User: The target is a Mor transcription activator family protein from Treponema: MNLLQDMVRDVVDRGVDYDDALCALRHFARYYGGQHIYIPVHADTDLAEQIRGILTDAVGGAVADRILDVIATLYGGVQHYIPLETRAFKKQIALEVHSAYDGTQECMRDLCRKYNCSLTQIYRLWHAGEAQAKKAKAAASQRAFDF

The starting binder is an antibody Fv: VH: EVQLVESGGGLVQPGGSLRLSCAASGFKYYYPRSNWVRQAPGKGLEWVGEILDKADGYTTHYAESVKGRFTISRDDSKNSLYLQMNSLKTEDTAVYYCAREVYEIDSGGRIIYEGEPWGQGTTVTVSS VL: DIVMTQTPLSLSVTPGQPASISCKSSQSLLNSFGFIELNWVLQKPGQSPQRLIYEADKRESGVPDRFSGSGSGTDFTLKISRVEAEDVGVYYCMQSLSNSTFGQGTKLEIK

A model of the two together, with the target as the first chain:
């Protein structure tokens, strides 16, 4: 369990679309990952405006305001270590790589550029995504078998 | 199965040069990261350097002990890895191995094999 | 450079008994994606080295399941649950995070 995944859950529980929450908090992690930051309690501070701007770049102003309000309410008033996007969302990135990879060198170059990582890392992510996809299939089959 | 075969070792005087080659036995494989590793007589393994794939811009990195004297290159059309060794010293005397990360990808784009084969080594002796 | 320190440097084991080799790195081997850049390499007498374990705990294809790796951060262990005569050789840990470096090696012998 990590801070950013907890934030995604909390934001979604309060009515934000999952894909929007994921997109916004991955972008937030891309900007602040690896840093300790203070989460503001009030939306009218310079820091709150900076965070709002970063979230708005990912999902638009209305959704960004809703996400910031939830984060300020639940995580505000203290300093938090923000994990790297690549660590906090490794499972999502691995599934994305597995889904997008078509075996061509052009796709590999695109994936390396998109995730700013080496070819070796892309292959590792592919394997991790395959393992997650197999787990998801096994879970679905077990539920079907139980009925 | 990928086989790696090193060649080009021999006897050379200090200050001399040698070029080592590592031929890989298959064009259906991808080699994202390729390494040279050496072992001096009676000693442990020492990493010499690496070269990455075309997707990573063929970036190279070297151990401090060889930086500026050794150059790693690769020729994908010949499926080969090279080590150019210049300004050789007696402490460069070793068996030199190539070791390459290997992936096989099927026609549907699925990774069906991964590994890190090592060659049998080629001996470089630097002595006056 | 990341320094890799192995203990013990020599190990003599009765066949069928377990063996354990420790490796300590001078800094964390966790990369930016959370993969652990720690490998175990075996060199059998008169043979080329071969990778046994990658990502700290993943066995290379064809490596028997009596070999297991563990650890995170800076402290890593290779275990052999039941040593066999074919396991003799020198075991190296190796980091692949930054300009790869090897440990000193652990020579495993049968007594």
């Amino acid at each position: 369990m990590n801070l950013l995944q907890d934030m995604v859950r909390d934001v979604v529980d309060r009515g934000v679309d999952y894909d929007d929450a994921l997109c916004a908090l991955r972008h937030f992690a891309r900007y602040y990952g690896g840093q300790h930051i203070y989460i503001p309690v009030h939306a009218d501070t310079d820091l709150a405006e900076q965070i709002r701007g970063i979230l708005t770049d990912a999902v638009g102003g209305a959704v960004a305001d809703r996400i910031l309000d939830v984060i300020a309410t639940l995580y505000g008033g203290v300093q938090h270590y923000i994990p790297l996007e690549t660590r906090a969302f490794k499972k999502q990135i691995a599934l994305e790589v597995h889904s997008a990879y078509d075996g061509t060198q052009e796709c590999m170059r695109d994936l390396c550029r998109k995730y700013n990582c080496s070819l070796t890392q892309i292959y590792r992510l592919w394997h991790a995504g395959e393992a997650q996809a197999k787990k998801a299939k096994a879970a679905a089959s077990q539920r079907a078998f139980d009925f | 199965e990928v086989q790696l075969v090193e060649s080009g070792g021999g006897l050379v005087q200090p200050g001399g040069s040698l070029r080592l080659s590592c031929a890989a036995s298959g064009f259906k494989y991808y080699y994202p990261r390729s390494n040279w590793v050496r072992q001096a007589p009676g000693k442990g393994l020492e990493w010499v350097g690496e070269i990455l794939d075309k997707a990573d811009g063929y970036t190279t990195h070297y151990a401090e002990s060889v930086k500026g004297r050794f150059t790693i290159s690769r020729d994908d059309s010949k499926n080969s890895l090279y080590l150019q060794m210049n300004s050789l010293k007696t402490e460069d005397t070793a068996v030199y191995y190539c070791a390459r990360e290997v992936y096989e990808i099927d026609s549907g784009g699925r990774i069906i094999y991964e590994g890190e084969p090592w060659g049998q080594g080629t001996t470089v002796t630097v002595s006056s | 450079d990341i320094v890799m320190t192995q203990t013990p440097l020599s190990l003599s084991v009765t066949p069928g008994q377990p063996a354990s080799i420790s490796c300590k790195s001078s800094q964390s081997l966790l990369n930016s994606f959370g993969f652990i850049e720690l490998n175990w390499v075996l060199q059998k007498p008169g043979q080329s080295p071969q990778r046994l374990i990658y990502e700290a705990d993943k066995r290379e294809s064809g490596v028997p399941d009596r070999f297991s790796g563990s650890g995170s951060g800076t402290d890593f262990t290779l275990k052999i649950s039941r040593v066999e005569a074919e396991d003799v050789g020198v075991y190296y840990c190796m980091q692949s995070l930054s300009n790869s470096t090897f440990g000193q090696g652990t020579k495993l012998e049968i007594k």

Where does it sit?

Expert: On a mostly helical site. The heavy chain covers target Leu119, Thr120, Tyr123 and Trp126, while the light chain meets target Thr86, Arg87, Gln121, Arg124 and Leu125. None of these binders has been made or tested, so structures and binding effects alike are predictions.

Numbering is sequential along each chain. Binder residues are marked heavy or light, and all others are the target's.

User: The first round is heavy Asp53→Asn + light Glu37→Asp. The aspartate rests against Leu119, and the glutamate hydrogen-bonds to Gln121 and forms a salt bridge with Arg124. Would binding be weaker or stronger?

Expert: Stronger, the prediction says, so this becomes the baseline. Light Asp37 keeps the salt bridge but loses Gln121, heavy Asn53 only grazes Leu119, and heavy Tyr30 now meets Met108. A shorter acid seems sufficient for Arg124, though these contacts don't clearly explain the gain.

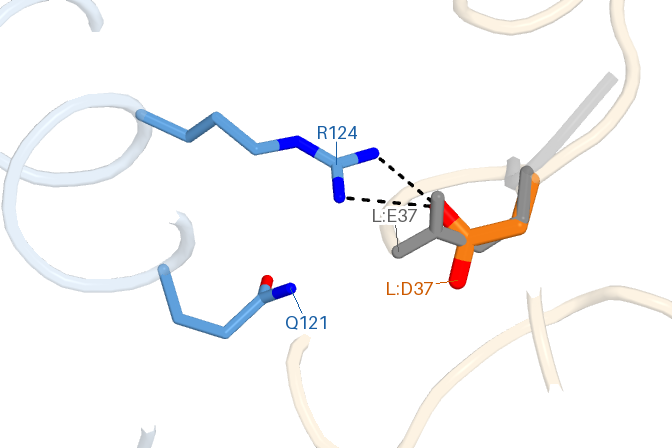
Light Glu37→Asp, with the old side chain in gray, the new one in orange, and target Gln121 and Arg124 in blue. Each close-up shows one of several predicted models, with close polar atoms joined by dashes; the description keeps to bonds found in a majority of the models.

User: Heavy Asp56 touches Ser118 and hydrogen-bonds to the Leu119 backbone, while light Phe35 lies against Lys90, Arg124 and Leu125. Should I worry about heavy Asp56→Asn + light Phe35→Ile?

Expert: Yes, binding is predicted to worsen greatly. The variant has no reliable placement, so its contacts are unknown. Isoleucine may cover those long side chains less well than a flat ring, but the lost charge could also matter.

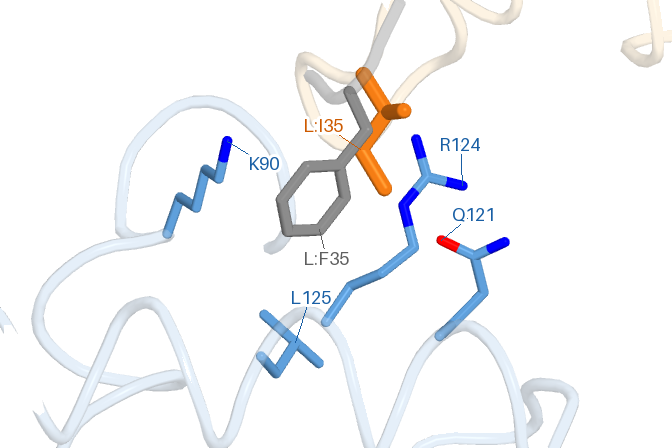
Light Phe35→Ile, overlaid on the earlier pose, near target Lys90, Arg124 and Leu125.

User: Would heavy Ile111→Thr + light Phe35→Val tighten or loosen the grip? That replaces the same ring, plus an isoleucine nestled against Tyr123 and Trp126.

Expert: Loosen it sharply, by prediction, with no dependable pose. Both substitutions remove nonpolar surface, which probably weakens packing on both sides of the site.

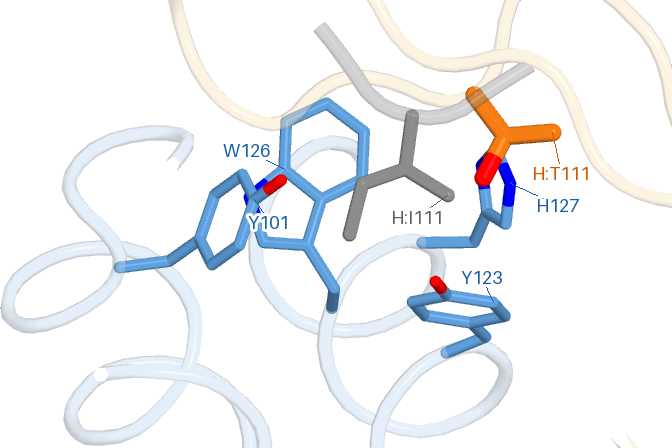
Heavy Ile111→Thr, overlaid on the earlier pose, near target Tyr123 and Trp126.

User: In heavy Arg33→Thr + light Ser32→Gln, the arginine only brushes Thr120, and the serine has a backbone hydrogen bond with Thr86. Weaker or stronger?

Expert: Stronger, as modelled, and both join the baseline. Heavy Thr33 hydrogen-bonds to Thr120. Light Gln32 keeps the Thr86 bond and adds a backbone-to-backbone bond with Arg87, while light Phe33 gains contact with Gln121. A short hydroxyl side chain may suit Thr120 better than a long cation, though either substitution could be responsible.

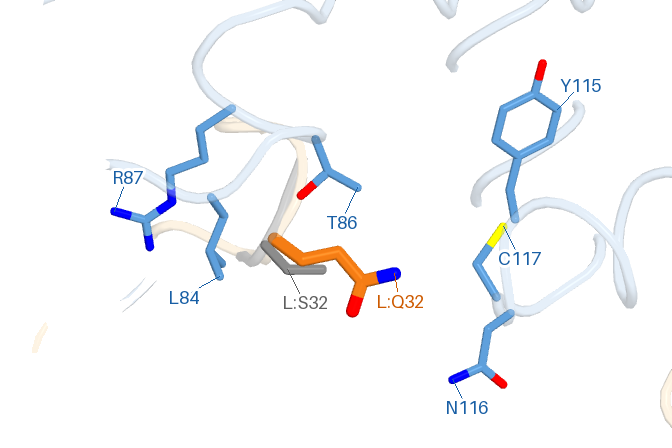
Light Ser32→Gln beside target Thr86 and Arg87.

User: Heavy Tyr30 skims Gln105 and Tyr123. Light Asn31 hydrogen-bonds to Gln121 and has a backbone bond with Arg87. Should I worry about heavy Tyr30→Thr + light Asn31→Asp?

Expert: No, the pair is expected to enhance binding, and it is carried forward. Heavy Thr30 hydrogen-bonds to Tyr123. Light Asp31 keeps only the Gln121 bond, while light Gln32 now also bonds to Gln121 and leans on Thr86. Heavy Ala55 loses contact with Arg109, but the new hydrogen bonds plausibly outweigh the losses.

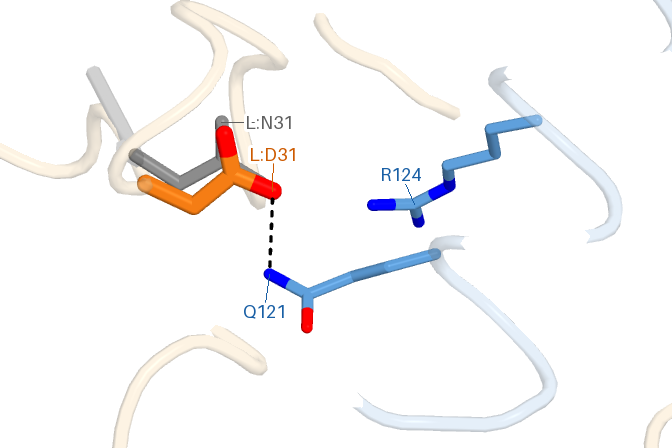
Light Asn31→Asp beside target Gln121 and Arg124.

User: Would heavy Gly109→Ala + heavy Arg110→Phe tighten or loosen the grip? The glycine hardly reaches Tyr101. The arginine lies on Trp126 and pairs with Glu130, close to the positive Lys134.

Expert: Neither, likely: predicted binding is about the same, so the baseline stays. Heavy Ala109 meets Tyr101, and heavy Phe110 rests on Trp126 and Glu130. Added packing and relief from repulsion may roughly offset the lost salt bridge.

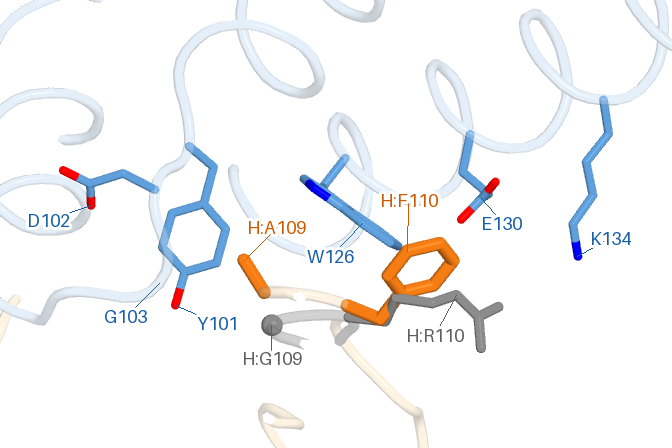
Heavy Gly109→Ala + heavy Arg110→Phe near target Tyr101, Trp126, Glu130 and Lys134.

User: Heavy Tyr103 sits against Tyr123, and light Phe33 among Thr86, Cys117, Gln121 and Leu125. Would heavy Tyr103→Ser + light Phe33→Leu bind more weakly or more strongly?

Expert: Far more weakly, in the prediction, and its position is uncertain. Removing an aromatic ring from each chain probably costs too much packing.

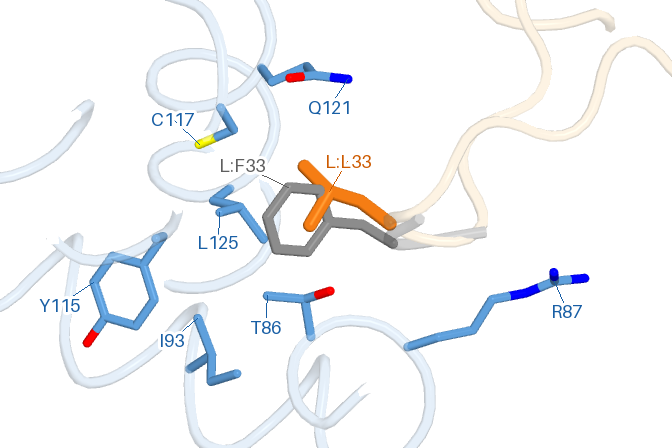
Light Phe33→Leu among target Thr86, Cys117, Gln121 and Leu125.

User: Light Phe33→Thr + light Glu55→Asp changes that phenylalanine and a glutamate that lies against Arg124 in a salt bridge. Should I be concerned?

Expert: Yes, computed binding is much worse. Light Thr33 touches only Gln121, and light Asp55 keeps the bridge without the packing. Light Asp31 trades Gln121 for a bridge to Arg124, light Gln32 stops leaning on Thr86, and light Leu30 picks up Arg87. These shifts apparently can't replace the surface the larger side chains cover.

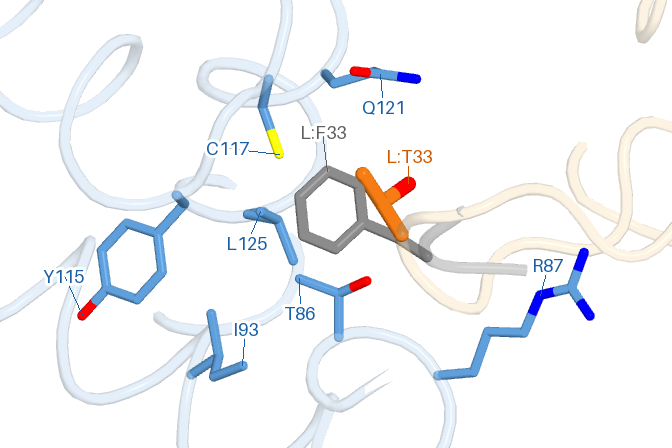
Light Phe33→Thr among target Thr86, Cys117, Gln121 and Leu125.

User: Light Asp31→Asn + light Phe33→Leu alters the aspartate bonded to Gln121 and the same ring. Tighter or looser?

Expert: Much looser, as predicted, with no trustworthy pose. Earlier designs accommodate light Asn31, so suspicion falls on the leucine, which is hydrophobic but lacks a flat face. This round doesn't isolate it, however.

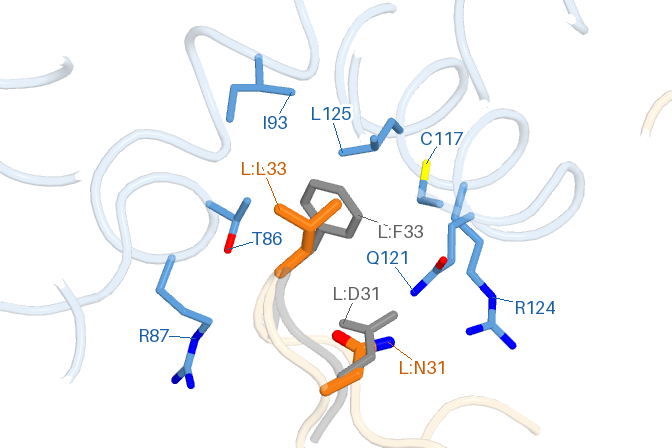
Light Asp31→Asn + light Phe33→Leu, overlaid on the earlier pose, near target Thr86, Gln121 and Leu125.

User: Heavy Ile111 now touches Tyr101, Met108, Tyr123 and Trp126, with a backbone bond to His127. Light Asp37 pairs with Arg124. Is heavy Ile111→Val + light Asp37→Gln weaker or stronger?

Expert: Far weaker is the expectation, and the contacts can't be read reliably. Valine may underfill the hydrophobic patch, and neutral glutamine cannot form a salt bridge.

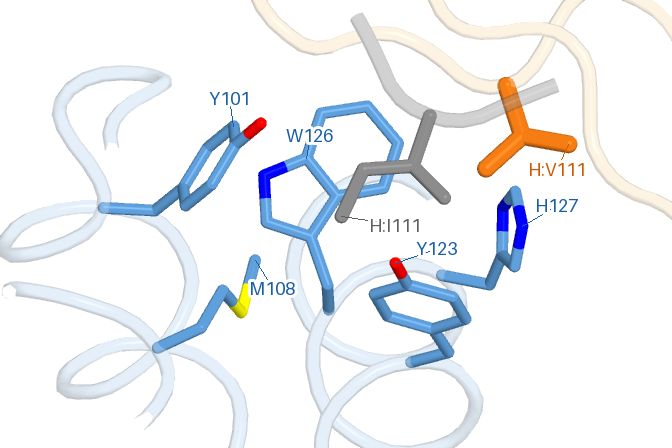
Heavy Ile111→Val, overlaid on the earlier pose, near target Tyr101, Met108, Tyr123 and Trp126.

User: Light Gln32 bonds to Thr86 and Gln121, both of which light Phe33 also touches. Should light Gln32→Ile + light Phe33→Tyr worry me?

Expert: Yes, predicted binding falls steeply. Light Ile32 keeps only the backbone bond with Thr86. Light Tyr33 gains Ile93 and a hydrogen bond to the Tyr115 backbone, and light Asp31 adds a backbone bond with Arg87. Both substituted residues lose Gln121, which may matter more than those gains.

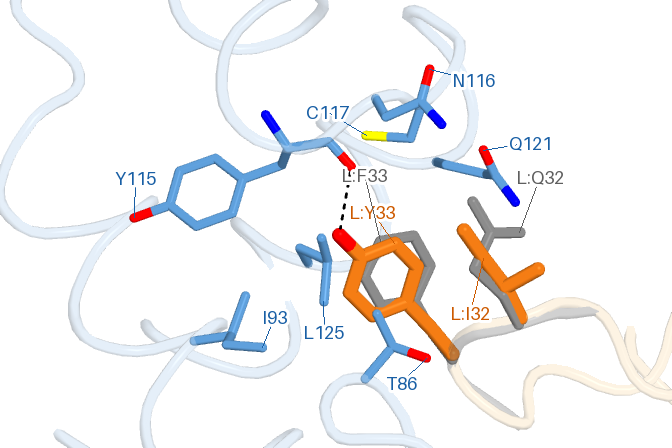
Light Gln32→Ile + light Phe33→Tyr near target Thr86, Ile93, Tyr115 and Gln121.

User: Heavy Ile111→Thr + light Glu55→Lys changes the isoleucine in the Tyr123 and Trp126 patch and the glutamate paired with Arg124. Does the grip tighten or loosen?

Expert: It is modelled to loosen greatly, with no clear placement. Lysine would likely repel Arg124, and threonine brings a polar group to a largely nonpolar patch.

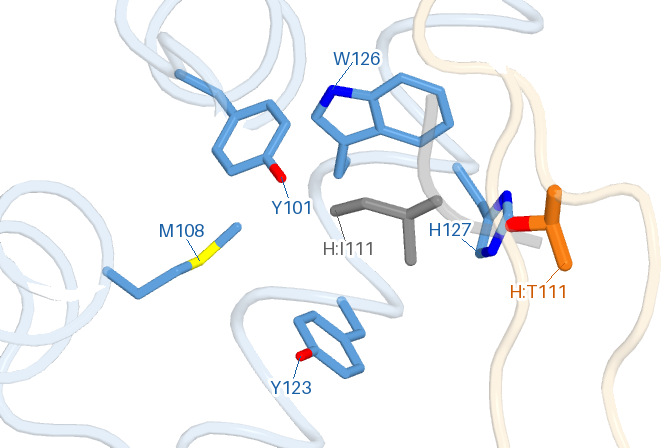
Heavy Ile111→Thr, overlaid on the earlier pose, near target Met108, Tyr123 and Trp126.

User: Light Gln32→Ile + light Phe33→Glu replaces the neighbors that share Thr86 and Gln121. Weaker or stronger?

Expert: Much weaker, by prediction, and the pose is unresolved. Burying a charge beside Cys117 and Leu125 is probably costly, and isoleucine's side chain cannot hydrogen-bond to Gln121.

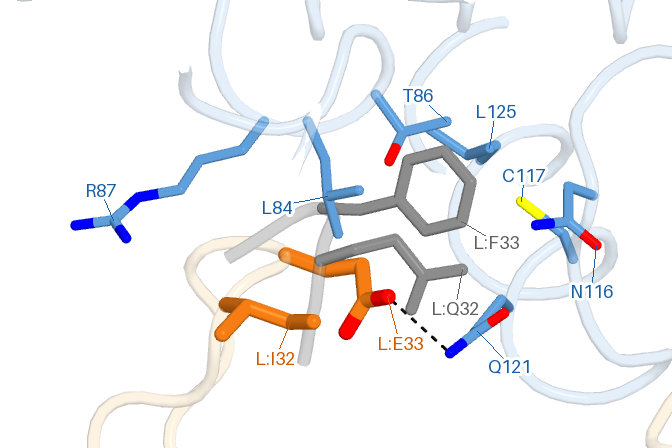
Light Gln32→Ile + light Phe33→Glu near target Thr86, Cys117, Gln121 and Leu125.

User: Should I worry about heavy Ile111→Tyr + light Asp31→Gln? The isoleucine occupies that hydrophobic patch, and the aspartate bonds to Gln121.

Expert: Yes, binding is expected to be far worse. Heavy Tyr111 still covers the patch and hydrogen-bonds to Tyr101, but loses His127. Light Gln31 holds Gln121, and contacts appear elsewhere with Tyr123, Arg87 and Ile93. However, heavy Pro32 loses Leu119, heavy Asp56 loses Ser118, and heavy Glu101 loses Thr120. The bulkier ring may lever the heavy chain off that stretch.

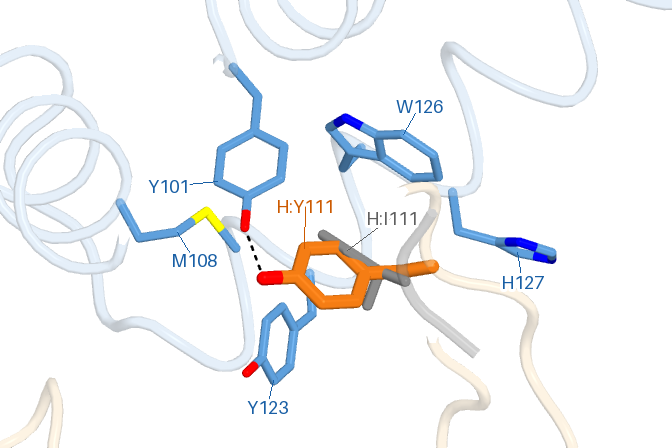
Heavy Ile111→Tyr among target Tyr101, Met108, Tyr123, Trp126 and His127.

User: Heavy Gly109 grazes Tyr101, and light Phe35 covers Lys90, Arg124 and Leu125. Would heavy Gly109→Trp + light Phe35→Glu tighten or loosen the grip?

Expert: Loosen it severely, as computed, leaving no credible pose. Tryptophan may be too large there, and glutamate probably can't replace the ring's packing despite the nearby positive charges.

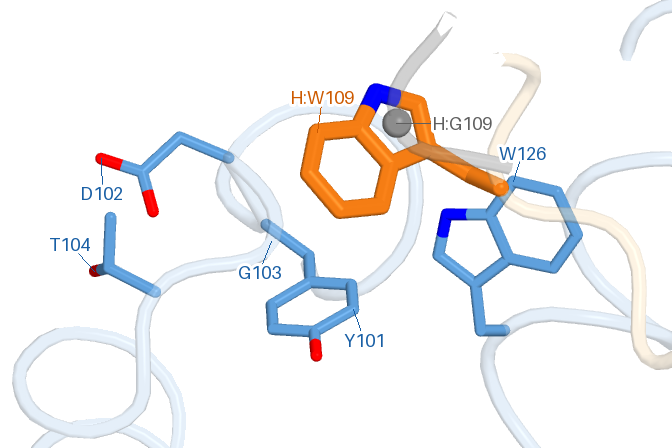
Heavy Gly109→Trp near target Tyr101 and Trp126.

User: Which design comes out best?

Expert: The baseline carrying heavy Tyr30→Thr + heavy Arg33→Thr + heavy Asp53→Asn + light Asn31→Asp + light Ser32→Gln + light Glu37→Asp. It is predicted to bind far better than the start, with a confidently modelled interface: VH: EVQLVESGGGLVQPGGSLRLSCAASGFKYTYPTSNWVRQAPGKGLEWVGEILNKADGYTTHYAESVKGRFTISRDDSKNSLYLQMNSLKTEDTAVYYCAREVYEIDSGGRIIYEGEPWGQGTTVTVSS VL: DIVMTQTPLSLSVTPGQPASISCKSSQSLLDQFGFIDLNWVLQKPGQSPQRLIYEADKRESGVPDRFSGSGSGTDFTLKISRVEAEDVGVYYCMQSLSNSTFGQGTKLEIK

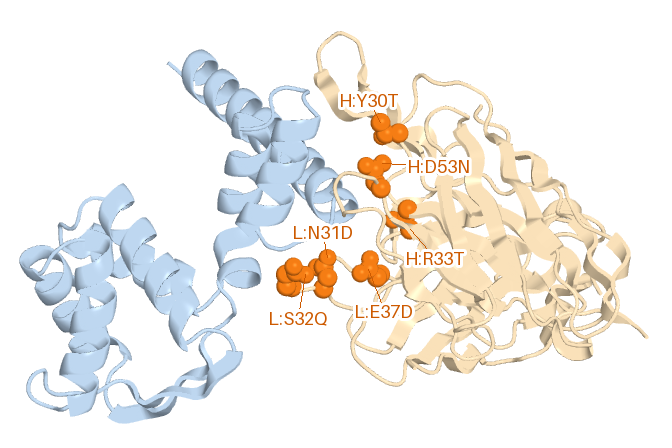
The whole final complex, with the target pale blue, the binder pale orange, and side chains that differ from the start as orange spheres.

User: What does this target want from a binder?

Expert: The predictions favor closely fitted hydrophobic anchors: light Phe33 against Cys117, Gln121 and Leu125, light Phe35 across Lys90 and Arg124, and heavy Ile111 among Tyr101, Met108, Tyr123 and Trp126. Around them, they favor acids at light 37 and 55 for Arg124, threonines at heavy 30 and 33 for Tyr123 and Thr120, and hydrogen-bonding side chains at light 31 and 32 for Gln121. Heavy 109 and 110 appear to allow some change.

Every substitution comes paired, so single-position lessons are inferences. Still, the predictions argue against shrinking, enlarging or adding polarity to the anchors, removing negative charge beside Arg124, and gaining new contacts at the expense of those from Ser118 through Gln121.